The target was an AP2 domain-containing protein from Mesorhizobium.

Target sequence: MFSLPDAHIIGMLPHRLRVSKADDRYQVADESGPIRSFDTIVEAVRFVRDREARLWLDWGRTIIGGQTVPHDFSPTFLGSPVGRIQGEAHGTSAGTWRWSIATHDKRWRSHGGQRGQAYTKDEAVAELEQAFTKYIAETPERPSPYSRKSS

Starting binder sequence: MNRRLYRRALRLLRRMMRAARGNPELYRALRRLYRMLRRVYRSGGEDDVFMDFYDDLIYVYAYSQKELADYGISKVIEEAIHMMDVVQSMM

Predicted structure:
Amino acid sequence: MFSLPDAHIIGMLPHRLRVSKADDRYQVADESGPIRSFDTIVEAVRFVRDREARLWLDWGRTIIGGQTVPHDFSPTFLGSPVGRIQGEAHGTSAGTWRWSIATHDKRWRSHGGQRGQAYTKDEAVAELEQAFTKYIAETPERPSPYSRKSS
Amino acid sequence: MNRRLYRRALRLLRRMMRAARGNPELYRALRRLYRMLRRVYRSGGEDDVFMDFYDDLIYVYAYSQKELADYGISKVIEEAIHMMDVVQSMM
Repeated sequence: MFSLPDAHIIGMLPHRLRVSKADDRYQVADESGPIRSFDTIVEAVRFVRDREARLWLDWGRTIIGGQTVPHDFSPTFLGSPVGRIQGEAHGTSAGTWRWSIATHDKRWRSHGGQRGQAYTKDEAVAELEQAFTKYIAETPERPSPYSRKSS
Repeated sequence: MNRRLYRRALRLLRRMMRAARGNPELYRALRRLYRMLRRVYRSGGEDDVFMDFYDDLIYVYAYSQKELADYGISKVIEEAIHMMDVVQSMM
């Protein structure tokens, strides 16, 4: 059994800001258009974190072997996979949502916040996006896997 | 605990490692996954150990699709993911 967020908090989600790559720079935008551009992903994502917002990731259904997986969604950031959310089907947690961020760096795991549970899909999306925003904003000194160059 | 599924997934990972021996980066990623799954097996499927493996399996699949296809192992890793999805659904 695991703890879930208090129900009276569920109705408020942080604002989303989108980061895109344009002309070797990283543009932060909201629904009204561009806000600011930065030379690095980390700077752009720190801007998002400093506004108490979450990255607006690109969500789609999880597809494995050409087939959609029911109740299962996977986000990308600048074309790179981030993680997954999955609806729970069984047990005392049935109807809730598990989220996870895919990571291969053990320093990130000790940094915290790469998995969680939420009552709703929208909350799981928001929690994943907040955790990922924090991860990228706070990832020290090593190039992010999400700043991959074609070569 | 789903020992049979873990053992079958371990066999799939060894098969993928053999197929990928010509690509050192892919081989090392698959070997790391093999070692992680052995830790899952030894732990009896402890949730955090399993999820560390599962997250990395998805990452290798998503990040290496061209290389997996080039070495003819795309369906093999997809089968491994399916087995681990079944294991996860039982947790």

All structures and binding changes described here were computed by a model that judged each variant's interface, and none was measured.

The first variant changed I to E at position 58, in the binder's third helix, where the isoleucine grazed target R84. It was predicted to bind worse than the starting design, which remained the parent. The model could not place it reliably on the target. Although glutamate can pair with arginine, this position probably suited a nonpolar side chain better.

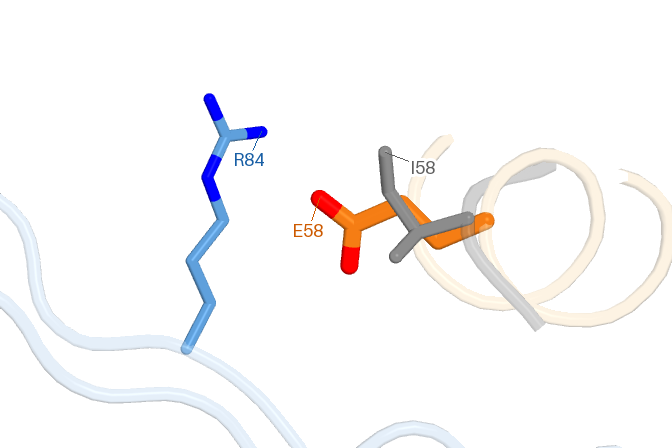
I to E at position 58, laid onto the parent's pose near target R84, with the old side chain gray, the new one orange and the target blue. In every panel, a dashed line is a polar contact in that particular model; the text goes by what most predictions agree on, which may be fewer bonds.

In the fourth helix, I to K at position 81 replaced a side chain in light contact with target I64. The replacement was computed to be unfavorable and was dropped. No dependable binding arrangement emerged, perhaps because a charged lysine made a poor neighbor for the target's isoleucine.

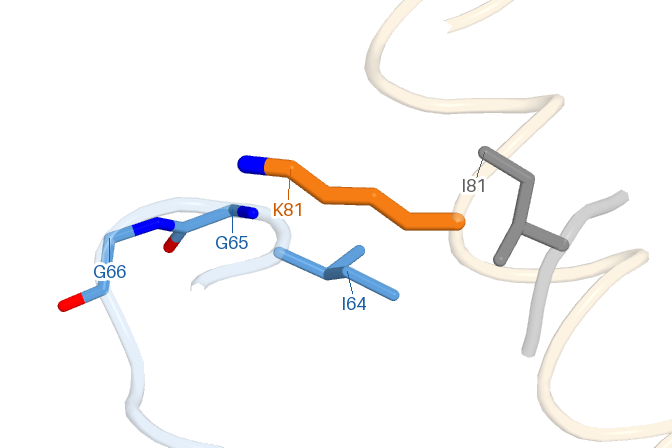
I to K at position 81, laid onto the parent's pose beside target I64, G65 and G66.

Y to F at position 59 removed the hydroxyl from a third-helix ring that rested against target A102 and H104. The modelled interface improved, and this variant became the parent. The binder shifted, with F59 now meeting target P81, A102 and Y146. A plain aromatic ring likely suited this largely nonpolar patch because it had no hydroxyl to pull away from water.

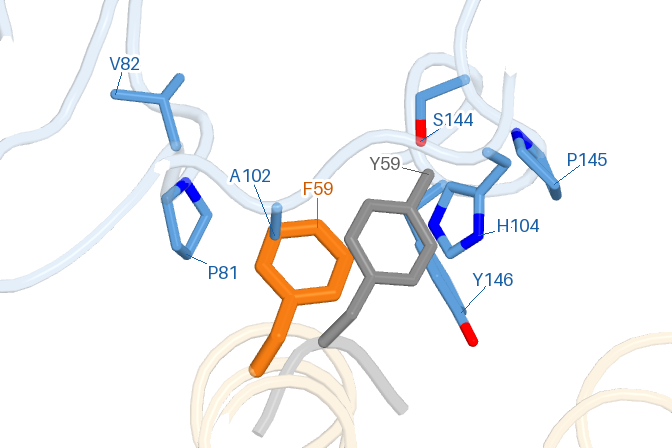
Y to F at position 59, with target residues including P81, A102, H104 and Y146.

Three replacements in the third helix came together: M to Y at position 51, Y to F at position 61 and S to I at position 64. In the parent, M51 lay against target R98, Y61 touched target I64 and hydrogen-bonded to the backbone of G65, and S64 had no lasting partner. A large predicted loss followed, and the parent was kept. The variant's placement was uncertain. Losing the Y61 hydroxyl or crowding position 51 could have contributed, but the effects could not be separated.

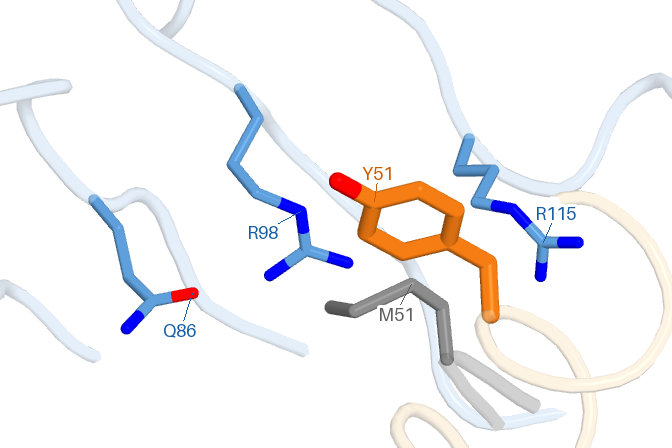
M to Y at position 51, laid onto the parent's pose near target Q86, R98 and R115.

Q to F at position 65 altered a third-helix residue that made no consistent contact with the target. This variant was predicted to bind far worse and was set aside. The model found no convincing complex, and the parent's contacts did not explain why.

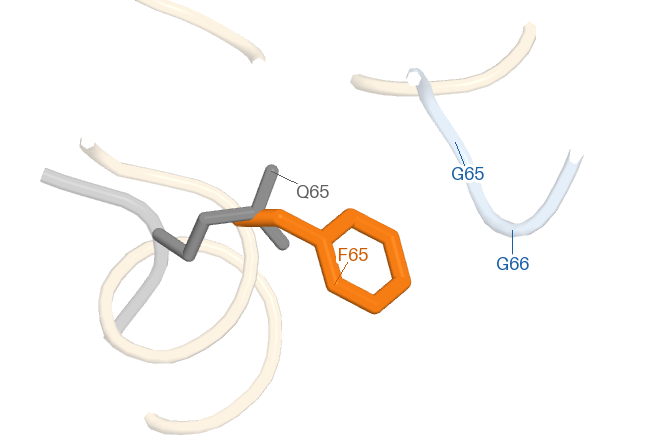
Q to F at position 65, with target G65 and G66.

F to T at position 59 exchanged the ring lying against target P81, A102 and Y146 for a small polar group. The modelled interface deteriorated sharply, so F59 stayed. No trustworthy pose was obtained. Threonine was probably too short to cover the surface that either phenylalanine or tyrosine could reach.

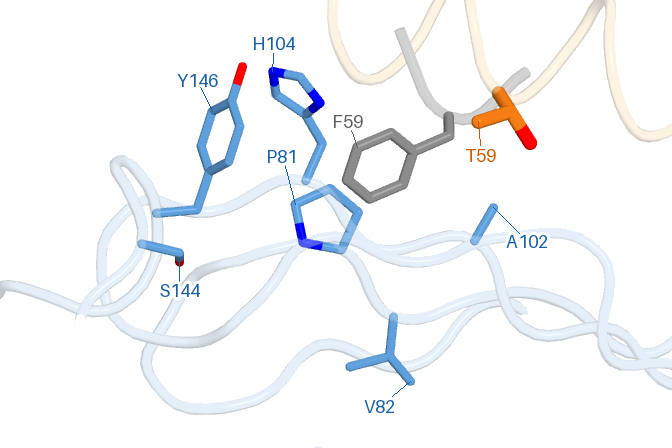
F to T at position 59, with target residues including P81, A102 and Y146.

One helical turn along, Y to M at position 63 replaced a tyrosine that leaned on target P81 and hydrogen-bonded to the backbone of target R148 and K149. The change was expected to hurt greatly and was not kept. The binder had no well-defined position afterward. Methionine lacks both the ring and the hydroxyl, which this parent may have relied on.

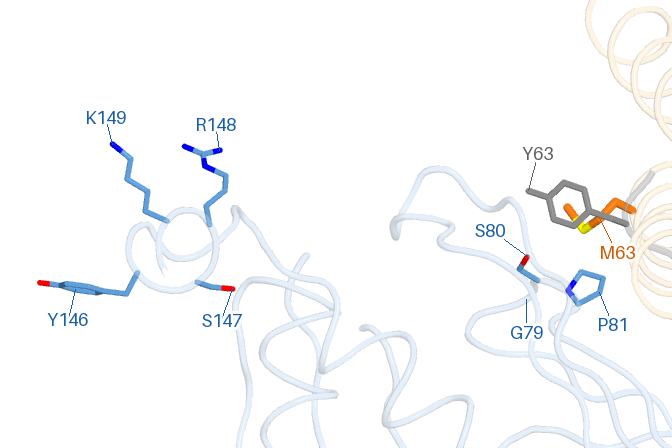
Y to M at position 63, with target residues including P81, R148 and K149.

Another variant combined M to E at position 51, Y to D at position 63 and E to W at position 67, all in the third helix. Binder M51 had touched target R98, Y63 had engaged target P81, R148 and K149, and E67 had no regular contact. The combination was computed to be highly unfavorable, leaving the parent unchanged. It could not be docked with confidence. Trading two packing side chains for acids was a plausible cause, though no single replacement could be blamed.

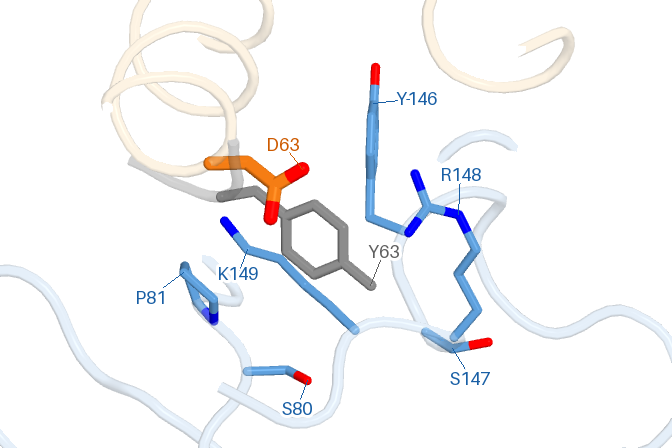
Y to D at position 63, laid onto the parent's pose near target P81, R148 and K149.

D to G at position 52 removed a third-helix side chain that formed a salt bridge with target R115. The predicted loss was large, and D52 was retained. The model gave no reliable picture of the new interface. Glycine cannot pair with arginine and also tends to loosen helices, so either effect may have mattered.

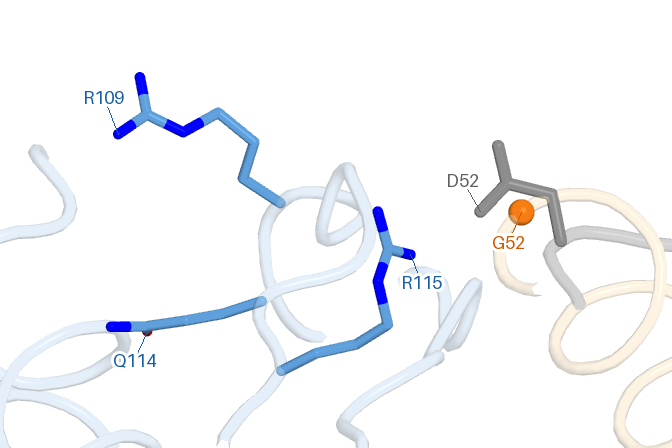
D to G at position 52, with target R109, Q114 and R115.

F to D at position 59, Y to E at position 61 and E to R at position 78 were tried together. Binder F59 had covered the target's P81 patch, Y61 had met target I64 and G65, and E78, in the fourth helix, had hydrogen-bonded to the backbone of that same glycine. The variant was predicted to bind much worse and was discarded. Its pose was unresolved. Placing acids where two rings had met nonpolar surface was probably costly, although the charge reversal could also have played a part.

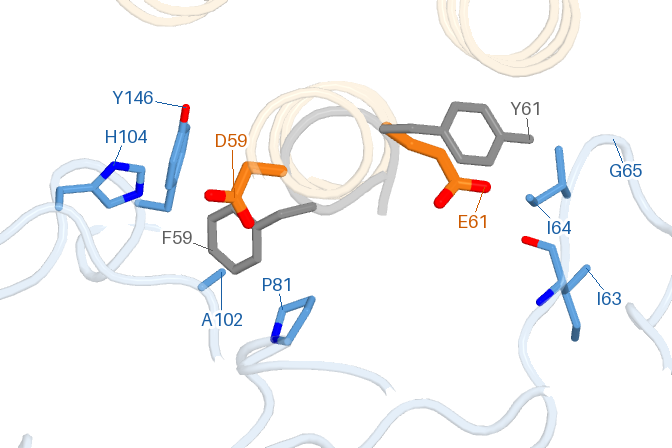
F to D at position 59 and Y to E at position 61, laid onto the parent's pose near target I64, G65, P81 and A102.

D to Y at position 55, in the third helix, replaced an aspartate that made a salt bridge with target R98 and a hydrogen bond with target S100. The modelled interface deteriorated severely, and the parent stood. No credible bound arrangement remained. A bulky neutral ring presumably could not substitute for a compact negative charge among the target's arginines.

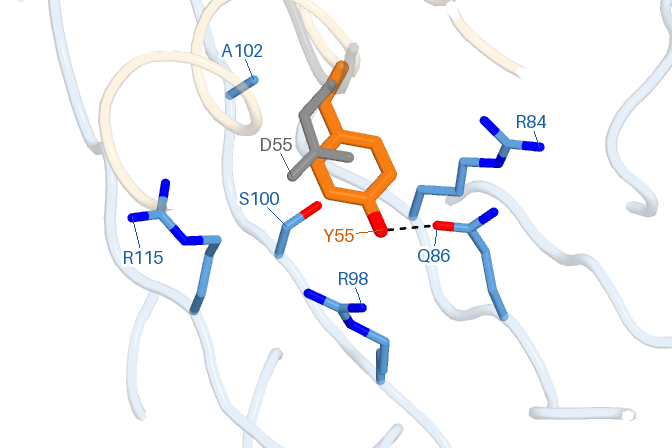
D to Y at position 55, with target residues including R84, R98, S100 and R115.

In the second helix, E to R at position 25 reversed the charge of a residue resting against target R148. Predicted binding was essentially unchanged, and the replacement was not carried forward. The binder shifted, and its R25 found no steady partner, suggesting that the original contact had contributed little.

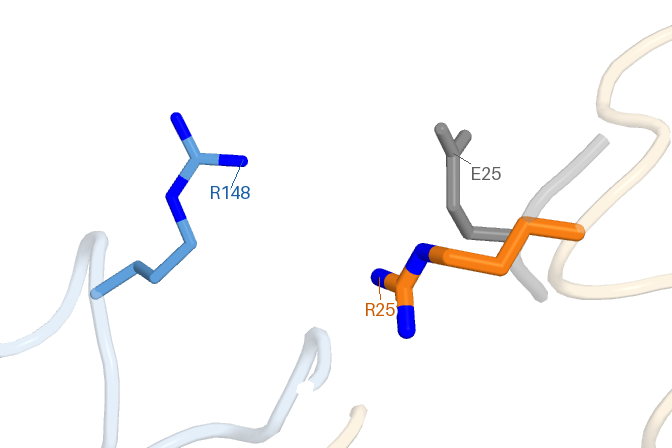
E to R at position 25, with target R148.

M to D at position 51 put a short acid in place of the methionine lying along target R98. This was computed to be strongly unfavorable, so M51 stayed. The model could not settle on a pose. Arginine offers a hydrocarbon stem as well as a charged tip, and methionine may have supplied flexible packing that an opposite charge could not replace.

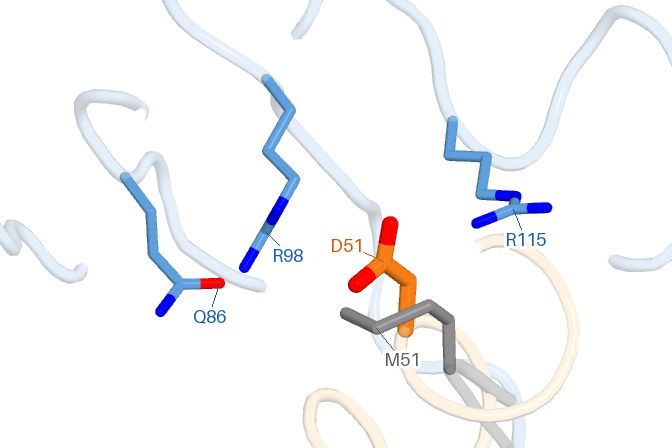
M to D at position 51, with target Q86, R98 and R115.

I to D at position 58 changed an isoleucine that, in this parent, sat against target R84. The result was a large predicted loss, and the variant was dropped. Its contacts could not be assigned reliably. Both acids had now fared poorly here, supporting the idea that this position needed nonpolar bulk despite the nearby positive charge.

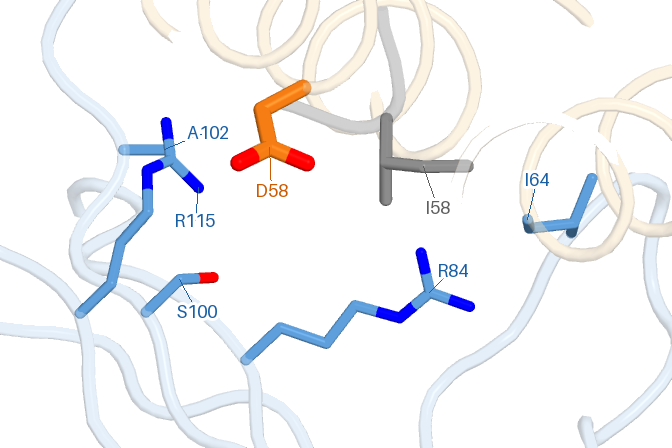
I to D at position 58, with target residues including I64 and R84.

The next variant joined Y to Q at position 54, F to I at position 59 and E to K at position 78. Binder Y54, in the third helix, had touched and hydrogen-bonded to target R84, while F59 had met the target's P81 patch and E78 had met target G65. The set was expected to hurt substantially and was not adopted. No clear binding mode emerged. The loss of two rings might have been responsible, but the three replacements were not tested individually.

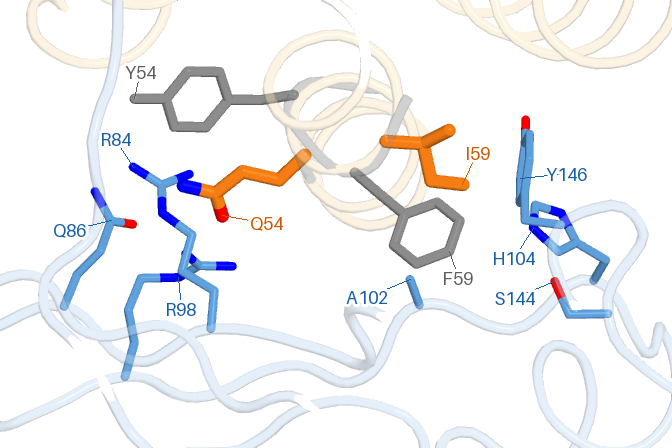
F to I at position 59 and Y to Q at position 54, laid onto the parent's pose near target R84, A102 and Y146.

A to Q at position 62 lengthened a small third-helix side chain that touched target P81. The variant was predicted to bind far better and became the parent, carrying F59 with it. Binder Q62 kept the proline contact and added a hydrogen bond to target S74. Glutamine apparently had the reach to find a polar partner without giving up the packing that alanine provided.

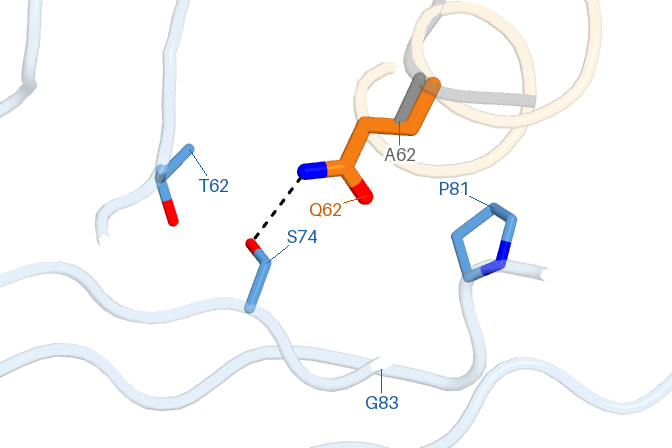
A to Q at position 62, with target T62, S74, P81 and G83.

Y to K at position 63 replaced a ring that now lay against target P81 and P145. The modelled interface deteriorated greatly, and the parent was kept. Binder K63 still reached target P81 but not P145, and the pose shifted. Binder I77 and S89 gained contacts with target I64 and H90, respectively, while binder D48 lost its salt bridge to target R115 and binder E78 left target G65. Reduced packing at position 63 may have mattered, but the wider rearrangement obscured the cause.

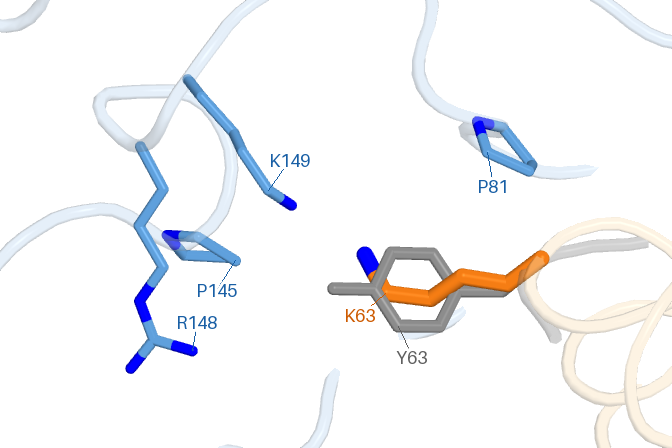
Y to K at position 63, with target P81, P145, R148 and K149.

D to Y at position 47 and Y to L at position 54 were then combined with Y to K at position 63, all in the third helix. In the parent, D47 had no stable contact, Y54 lay against and hydrogen-bonded to target R84, and Y63 touched target P81 and P145. The outcome was a predicted gain, and all three were kept. In a shifted pose, Y47 just brushed target E88, L54 grazed target R84, and K63 rested on target P81. Binder I58 and I77 gained packing against target I64, as did binder I81 against target V69, while the D48 and E78 contacts were again lost.

Because K63 alone had been computed to be very unfavorable, one or both of its companions evidently made the difference. Their own contacts were slight, so they may have acted by letting the binder's isoleucines settle against the target.

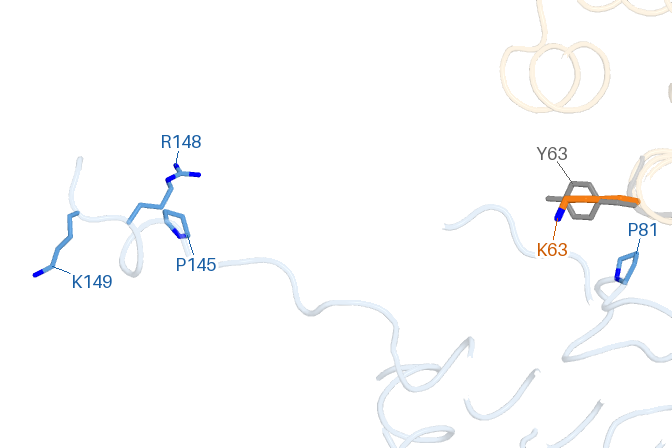
Y to K at position 63 in the combined variant, with target P81, P145, R148 and K149.

This variant was the best overall. It carried Y47, L54, F59, Q62 and K63, had a confidently modelled interface, and was predicted to bind far better than the starting design.

Final binder sequence: MNRRLYRRALRLLRRMMRAARGNPELYRALRRLYRMLRRVYRSGGEYDVFMDFLDDLIFVYQKSQKELADYGISKVIEEAIHMMDVVQSMM

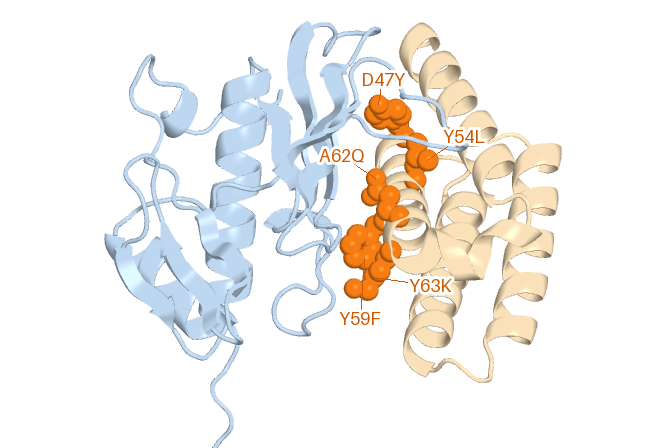
The whole final complex, with the target pale blue, the binder pale orange and the side chains that differ from the start as orange spheres.

Taken together, the predictions favored a binder whose third helix matched two kinds of target surface. Facing the arginines, they favored aspartates at binder positions 52 and 55, the first pairing with target R115 and the second with target R84 and R98 while hydrogen-bonding to S100. Around target P81 and A102, they favored a nonpolar aromatic ring at position 59 and a glutamine at position 62 that could reach target S74. Nonpolar packing completed the modelled interface, with binder M51 against target R98, binder I58, Y61 and I77 around target I64, and binder I81 against target V69.

The predictions argued against acids at positions 51 and 58, even with arginines close by, and against lysine at 81, a small polar residue at 59, phenylalanine at 65 or the removal of either key aspartate. Position 63 depended on its surroundings: tyrosine was preferred to methionine or lysine as single replacements, and lysine was part of a predicted gain only alongside Y47 and L54.